# Reading a nanobody interface, swap by swap

The target is a DUF3509 domain-containing protein from Pseudomonadaceae, or possibly one domain of it.

Target sequence: MTTPITRNTAMRLASEAFVPYGCKVRSHEADDSFSLTVHDLQGQVVLSIENIQSTQYANPLRLAGVIGQARADLQRQGRNLDPWAMPFIPDPEVLPEAPPVY

Starting nanobody: QVQLVESGGGLVQAGGSLRLSCTASGYSISTFIMAWYRQAPGKERELVAAITPEGLLMYADSVKGRFTISRDNTKNTVSLQMDSLKPEDTAVYYCNAFWFGLYSDDEESFWGQGTQVTVSS

The two are predicted to dock like this:
């Protein structure tokens, strides 16, 4: 069974998925959604995803699909992204496991 | 309708390797998230690995570093390379094709019949 992802966890995962580009995430409490924007080195918005609702982010497979599509859209613009993989999250209240960084 | 056929299961010694393959017919997998699940006797079915249409990867912690999922949309297949196998990996492995609507609650899920993997100590 896959545990639902919280909005805060989904926002953290999405914010890390577009390196080296800047990514800003903003929550919307009224409908339990969030949005993100990706910026180039000049600060111009190159991708915007609005109103990512719990039906999209709480399922890890759906969230991976949303992020994967966004990354592919940027790559089709000729933009190079650092490698990134969706961490498997057995509990949305717990931070994803990652290798130690020294 | 989508039919998924798994192959590559069998009996293997601990530390060995197997490669599972899943071929879809009746529909292109190019827009599906493809996944492998497994179910050991008396346990719930669990996600092992998934790959999005765009190639974004997802692994269960218990298999990360040992298993590799890949897809070949031109052959309409998804594969799971399983290295450094352990007795705990013994299970029926199921191929899954998952589609969802980006702006709706629509989703579809299709399953193969499963292939047995048995890892002896």
């Amino acid at each position: 069974m896959t545990t639902p992802i919280t909005r805060n966890t989904a926002m953290r995962l999405a914010s890390e998925a577009f390196v080296p580009y800047g990514c800003k995430v903003r929550s919307h409490e009224a409908d339990d959604s969030f949005s993100l924007t990706v910026h180039d080195l000049q600060g111009q918005v190159v991708l915007s995803i609005e109103n990512i609702q719990s039906t999209q982010y709480a399922n890890p497979l759906r969230l991976a699909g949303v992020i994967g599509q966004a990354r592919a859209d940027l790559q089709r613009q000729g933009r190079n992204l650092d490698p990134w993989a969706m961490p498997f999250i057995p509990d949305p209240e717990v931070l994803p496991e990652a290798p130690p960084v020294y | 309708q989508v039919q998924l056929v798994e192959s590559g299961g069998g009996l293997v010694q601990a530390g060995g390797s197997l490669r599972l393959s899943c071929t879809a017919s009746g529909y292109s997998i190019s827009t599906f998230i493809m996944a492998w699940y497994r179910q050991a006797p008396g346990k719930e079915r669990e996600l092992v690995a998934a790959i999005t249409p765009e190639g974004l990867l997802m692994y269960a912690d218990s298999v990360k570093g040992r298993f590799t999922i890949s897809r070949d949309n031109t052959k309409n297949t998804v594969s799971l390379q399983m290295d450094s196998l352990k007795p705990e990996d013994t299970a029926v492995y199921y191929c899954n094709a998952f589609w969802f609507g980006l702006y709706s609650d629509d989703e579809e899920s299709f399953w193969g019949q499963g292939t047995q993997v048995t890892v002896s100590s």

Numbering runs sequentially along each chain, with no antibody scheme. All structures and effects are computed, and none has experimental confirmation.

The binder sits across a target helix and a nearby loop. Its Ile33, Phe98 and Phe100 cover the helix around target Leu61 to Val66, while CDR2 reaches Ala64 to Ala72 and the loop from Trp84 to Phe88. Target Arg62 forms hydrogen bonds with the CDR3 backbone and a salt bridge with binder Glu107.

Each step swaps binder residues in the current lead, the best design so far, and is judged against it.

## Step 1

The swap p.Tyr59Arg replaces a CDR2 tyrosine that grazes target Phe88. Predicted affinity is higher, and this variant becomes the current lead. Arg59 also only grazes Phe88, but binder Met58 now packs against target Ala64, so the benefit may be indirect.

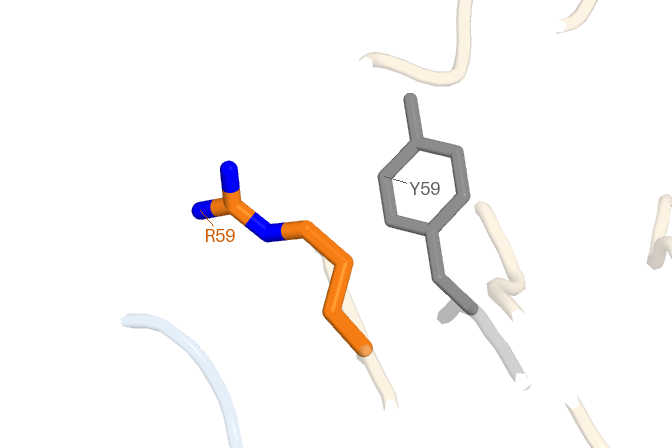
The p.Tyr59Arg site, with the old side chain gray and the new one orange; target residues, blue in other close-ups, are too distant to draw. These views use one predicted model apiece and draw its polar contacts as dashes; the description keeps to bonds found in a majority of the models.

## Step 2

Here p.Leu57Lys accompanies p.Leu102Asn. Leu57 makes a backbone hydrogen bond with target Met86, and Leu102 brushes target Gln56 and Val66. The predicted effect is strongly negative. No reliable pose emerges, and the old contacts do not explain so large a loss.

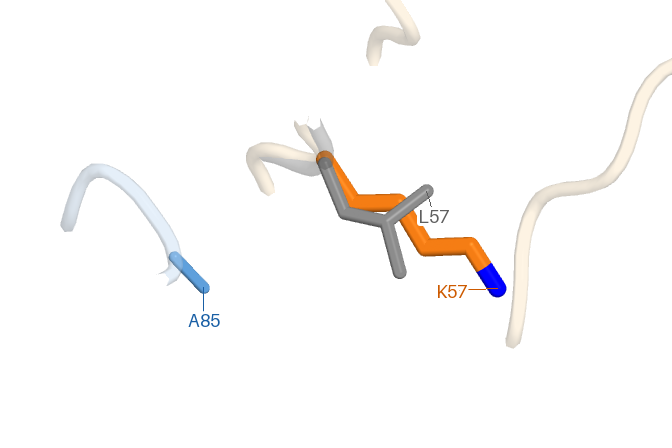
The p.Leu57Lys swap beside target Ala85.

## Step 3

This step combines p.Leu56Ile and p.Phe100Met. Leu56 lies against target Ala64, Ile67, Gly68 and Trp84, while Phe100 covers target Arg62, Gly65 and Val66. The pair is expected to reduce affinity.

Ile56 packs against Trp84 and Ala85, away from the helix, and Met100 keeps only Arg62. Both remain hydrophobic, so shape probably matters, though their shares of the loss are unknown.

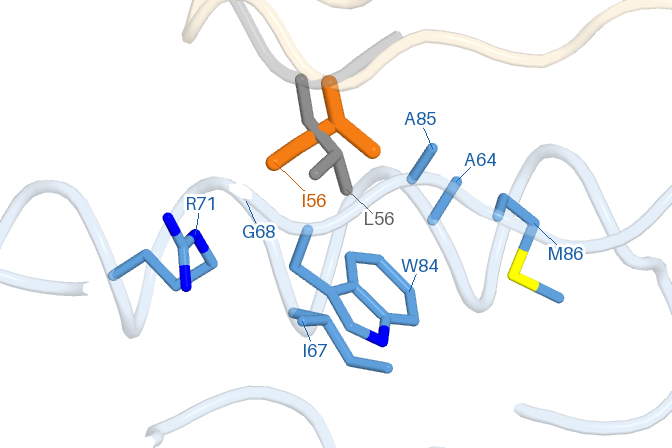
The p.Leu56Ile swap among target Ala64, Ile67, Gly68, Trp84 and Ala85.

## Step 4

Next come p.Met58Trp and p.Phe100Gln. Met58 touches target Pro60, Leu61, Ala64 and Met86, and Phe100 rests on the helix around Gly65. Predicted affinity is much lower, with no dependable pose. Tryptophan may crowd the interface, glutamine may cover the helix poorly, or both.

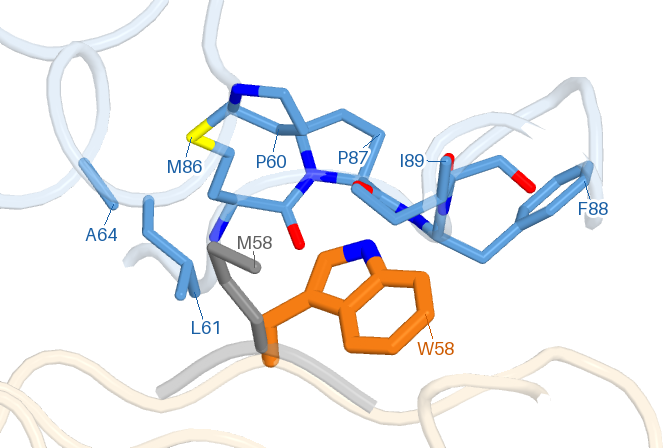
The p.Met58Trp swap, overlaid on the lead's pose near target Pro60, Ala64, Met86 and Phe88.

## Step 5

The swaps are p.Leu56Arg and p.Asp105Ser. Leu56 sits between the target helix and Trp84, while Asp105 skims target Thr55 and Arg62. They are expected to hurt considerably, and the placement becomes uncertain. A charge in leucine's nonpolar niche is a plausible cause, but the serine may contribute.

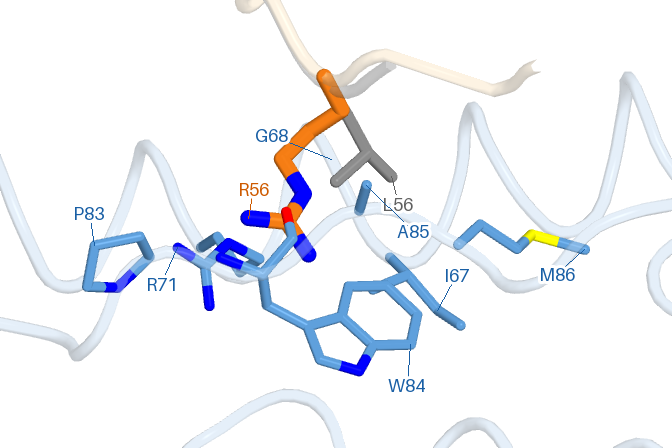
The p.Leu56Arg swap, overlaid on the lead's pose near target Ile67, Arg71 and Trp84.

## Step 6

Now p.Thr52Trp joins p.Asn96Glu. Thr52 rests against target Ala64, and Asn96 just reaches target Leu61. Predicted affinity falls sharply, and no trustworthy pose is found. A large ring against the helix or a charge near Leu61 could each be responsible.

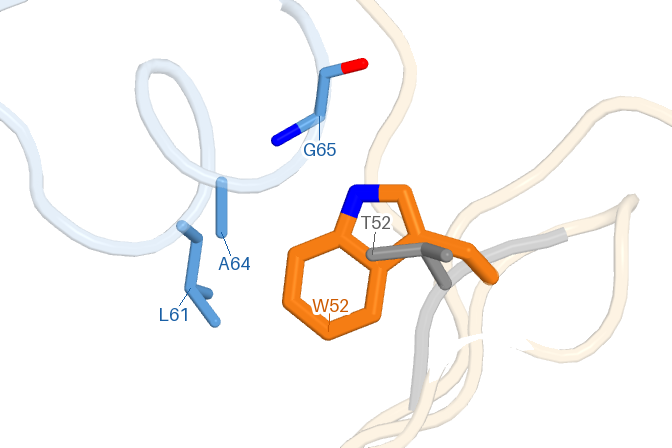
The p.Thr52Trp swap facing target Leu61, Ala64 and Gly65.

## Step 7

On its own, p.Phe98Tyr adds a hydroxyl to a ring that packs against target Leu61 and Arg62. The predicted effect is negative. Tyr98 keeps that packing and hydrogen-bonds to target Asn59, so the contacts do not explain the loss. The new bond may not repay the cost of taking the hydroxyl out of water.

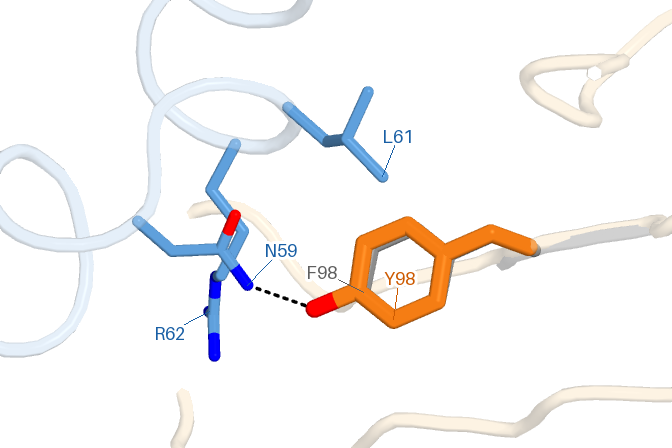
The p.Phe98Tyr swap with target Asn59, Leu61 and Arg62.

## Step 8

This time p.Phe98Tyr comes with p.Tyr103Glu. Phe98 lies on target Leu61 and Arg62, and Tyr103 brushes target Gln56. Predicted affinity is essentially unchanged, so the lead stays.

Tyr98 again bonds to Asn59 but packs only against Leu61, while Glu103 makes no lasting contact. Comparison with step 7 suggests that the glutamate offsets the tyrosine's cost, for reasons the contacts do not reveal.

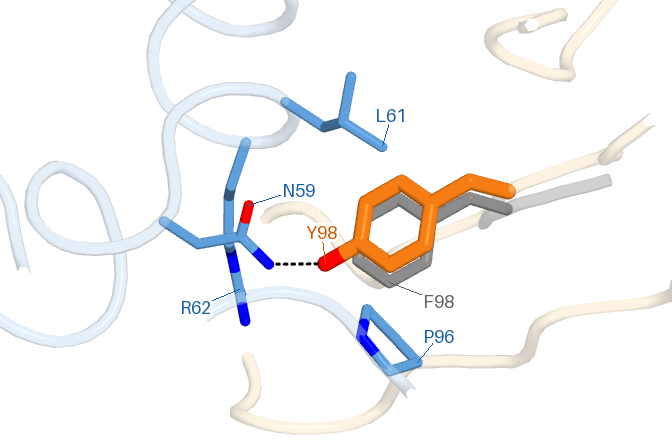
The p.Phe98Tyr swap near target Asn59, Leu61, Arg62 and Pro96.

## Step 9

Together, p.Phe100Leu and p.Leu102Phe exchange two CDR3 side chains. Phe100 covers target Arg62, Gly65 and Val66, whereas Leu102 lightly meets Gln56 and Val66. The exchange is expected to reduce affinity greatly, leaving no convincing pose. Glycine leaves a flat patch on a helix, which may suit a ring at binder position 100 better than a branched chain, though Phe102 could also be at fault.

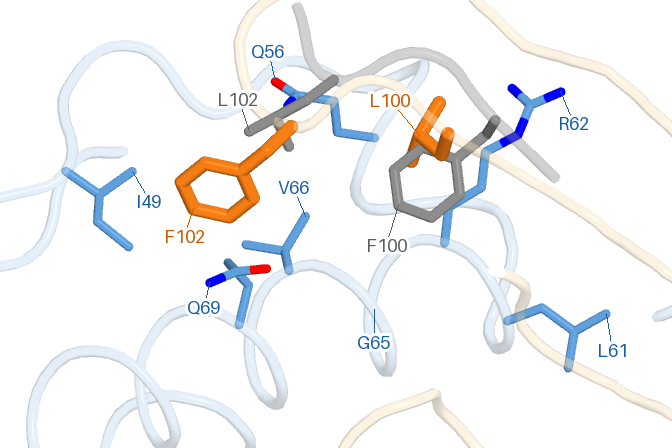
The p.Phe100Leu and p.Leu102Phe swaps near target Gln56, Arg62, Gly65 and Val66.

## Step 10

The swap p.Leu57Phe enlarges a residue that holds target Met86 through its backbone. Predicted affinity is lower. That bond survives, Phe57 packs against target Ala85, and binder Ala60 meets target Phe88. However, binder Met58 loses target Ala64, so a small shift of CDR2 may outweigh the additions.

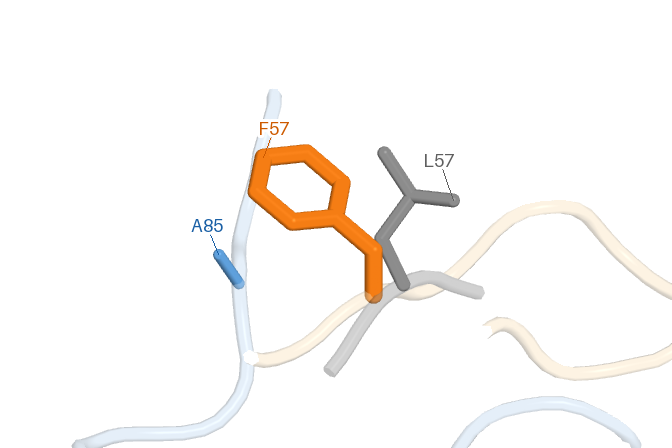
The p.Leu57Phe swap next to target Ala85.

## Step 11

Two amides enter with p.Glu54Gln and p.Leu56Asn. Glu54 lies along target Gly68, Gln69 and Ala72, and Leu56 bridges the helix and Trp84. The predicted effect is heavily negative, with no settled pose. Asparagine probably suits leucine's hydrophobic niche poorly, although losing glutamate's charge may also matter.

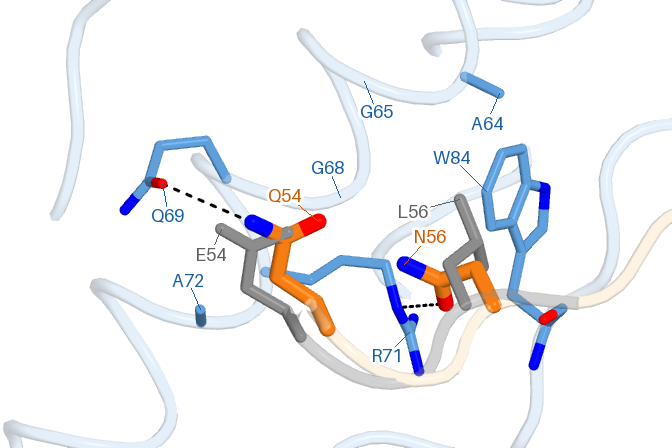
The p.Glu54Gln and p.Leu56Asn swaps near target Ala64, Gly68, Ala72 and Trp84.

## Step 12

Alone, p.Glu54Tyr replaces the glutamate on target Gly68, Gln69 and Ala72. It is expected to hurt badly, and the binder cannot be placed reliably. Both replacements tried here remove a negative charge, which may be important, and the ring may also fit poorly.

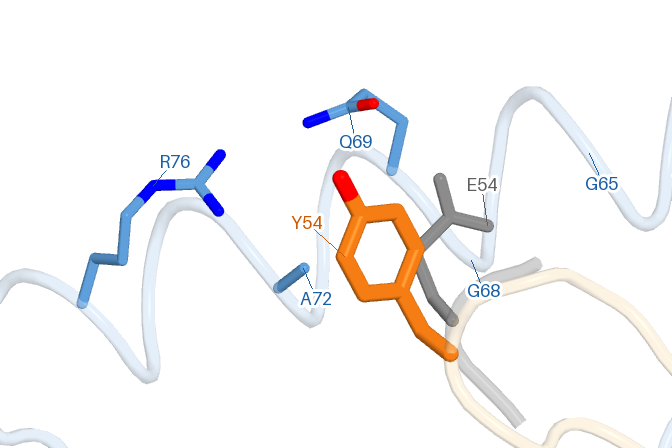
The p.Glu54Tyr swap near target Gly68, Gln69, Ala72 and Arg76.

## Step 13

This step pairs p.Met58Gly with p.Phe100Tyr. Met58 contacts target Pro60, Leu61, Ala64 and Met86, while Phe100 contacts Arg62, Gly65 and Val66. Predicted affinity is much higher, making this the current lead.

Gly58 merely brushes Met86 and Phe88, but binder Ala35, Leu47 and Ala50 gain packing against target Leu61, Pro60 and Phe88, respectively. Tyr100 stays on Arg62 and Gly65 and hydrogen-bonds to the Gly65 backbone. Removing methionine may let the surfaces settle closer, though neither swap can take sole credit.

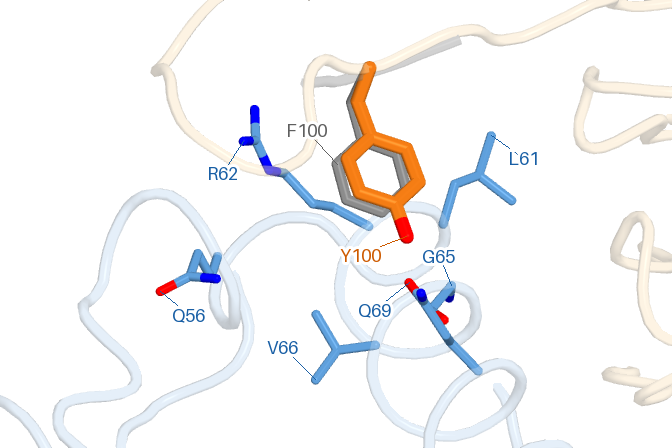
The p.Phe100Tyr swap over target Arg62, Gly65, Val66 and Gln69.

## Step 14

Here p.Arg59Tyr restores the original residue, alongside p.Leu102Arg. In the lead, Arg59 forms backbone hydrogen bonds with target Met86 and Phe88, and Leu102 has no persistent contact. The pair is expected to enhance affinity and is carried forward.

Tyr59 keeps those bonds, while Arg102 hydrogen-bonds to target Gln69. The long polar side chain is a plausible source of the gain, but it is not tested alone.

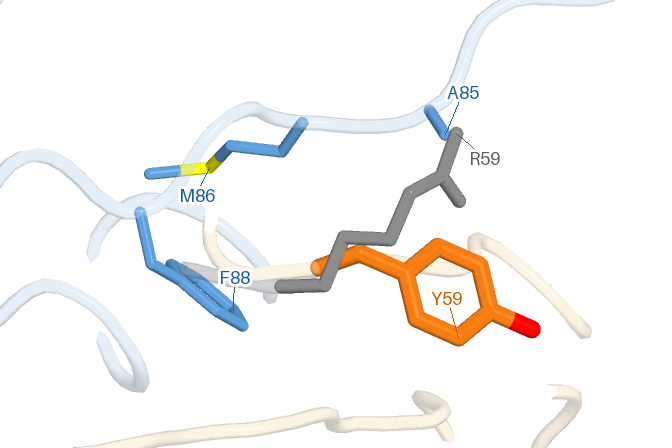
The p.Arg59Tyr swap beside target Ala85, Met86 and Phe88.

## Step 15

With p.Gly58Val, a side chain returns where glycine skims target Met86 and Phe88. Predicted affinity is lower. Val58 packs against Met86, and binder Asp61 gains a backbone bond with Phe88, but binder Ala50 loses its packing on that ring. This supports the inference that position 58 serves best by leaving room.

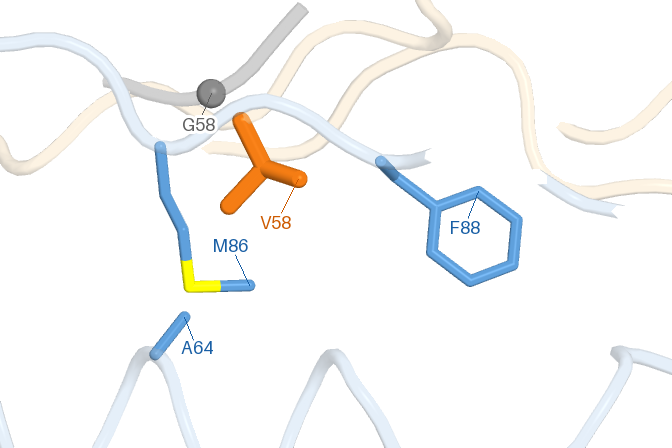
The p.Gly58Val swap among target Ala64, Met86 and Phe88.

## Step 16

The swaps are p.Arg102Lys and p.Ser104Thr. Arg102 hydrogen-bonds to target Gln69, and Ser104 makes a backbone hydrogen bond to target Arg62. The predicted effect is neutral, and the lead is retained. Thr104 preserves its bond, while Lys102 only grazes Gln69, suggesting that the Gln69 bond is not essential.

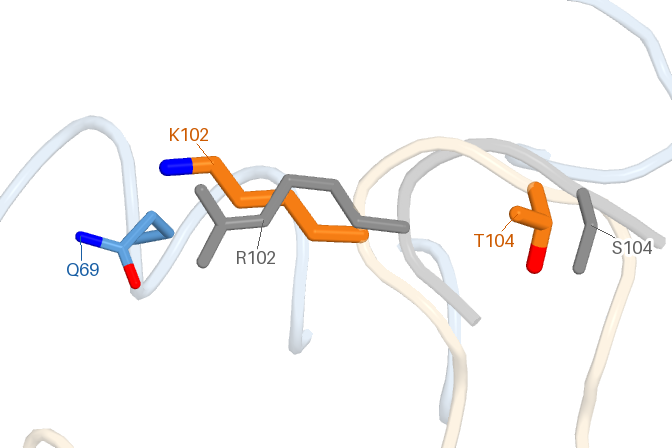
The p.Arg102Lys and p.Ser104Thr swaps, with target Gln69.

## What this target wants

The best design comes from step 14 and differs from the start by p.Met58Gly, p.Phe100Tyr and p.Leu102Arg. Its predicted affinity is much higher, and its interface is modelled with confidence.

Final nanobody: QVQLVESGGGLVQAGGSLRLSCTASGYSISTFIMAWYRQAPGKERELVAAITPEGLLGYADSVKGRFTISRDNTKNTVSLQMDSLKPEDTAVYYCNAFWYGRYSDDEESFWGQGTQVTVSS

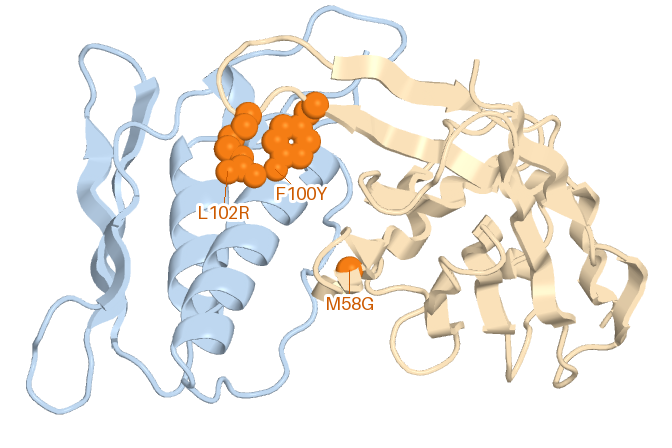
The final complex, with the target pale blue, the binder pale orange and the side chains changed from the start as orange spheres.

The predictions favor hydrophobic cover for target Leu61, supplied by binder Ile33, Ala35, Tyr37, Leu47 and Phe98. Target Arg62 is held by the CDR3 backbone and binder Glu107. Target Met86 and Phe88 pair with the backbone of binder positions 57 and 59, apparently helped by glycine at 58.

Elsewhere on the binder, they favor keeping Glu54 and Leu57. With less certainty, because these swaps come in pairs, they favor small Thr52, Leu56 between the helix and Trp84, an aromatic ring at 100 over target Gly65, and arginine or lysine at 102.

They argue against bulk at 52 or 58, polar residues at 56, nonaromatic residues at 100, and tyrosine at 54 or, by itself, at 98. An extra contact seems worthwhile only when the surrounding fit can accommodate it.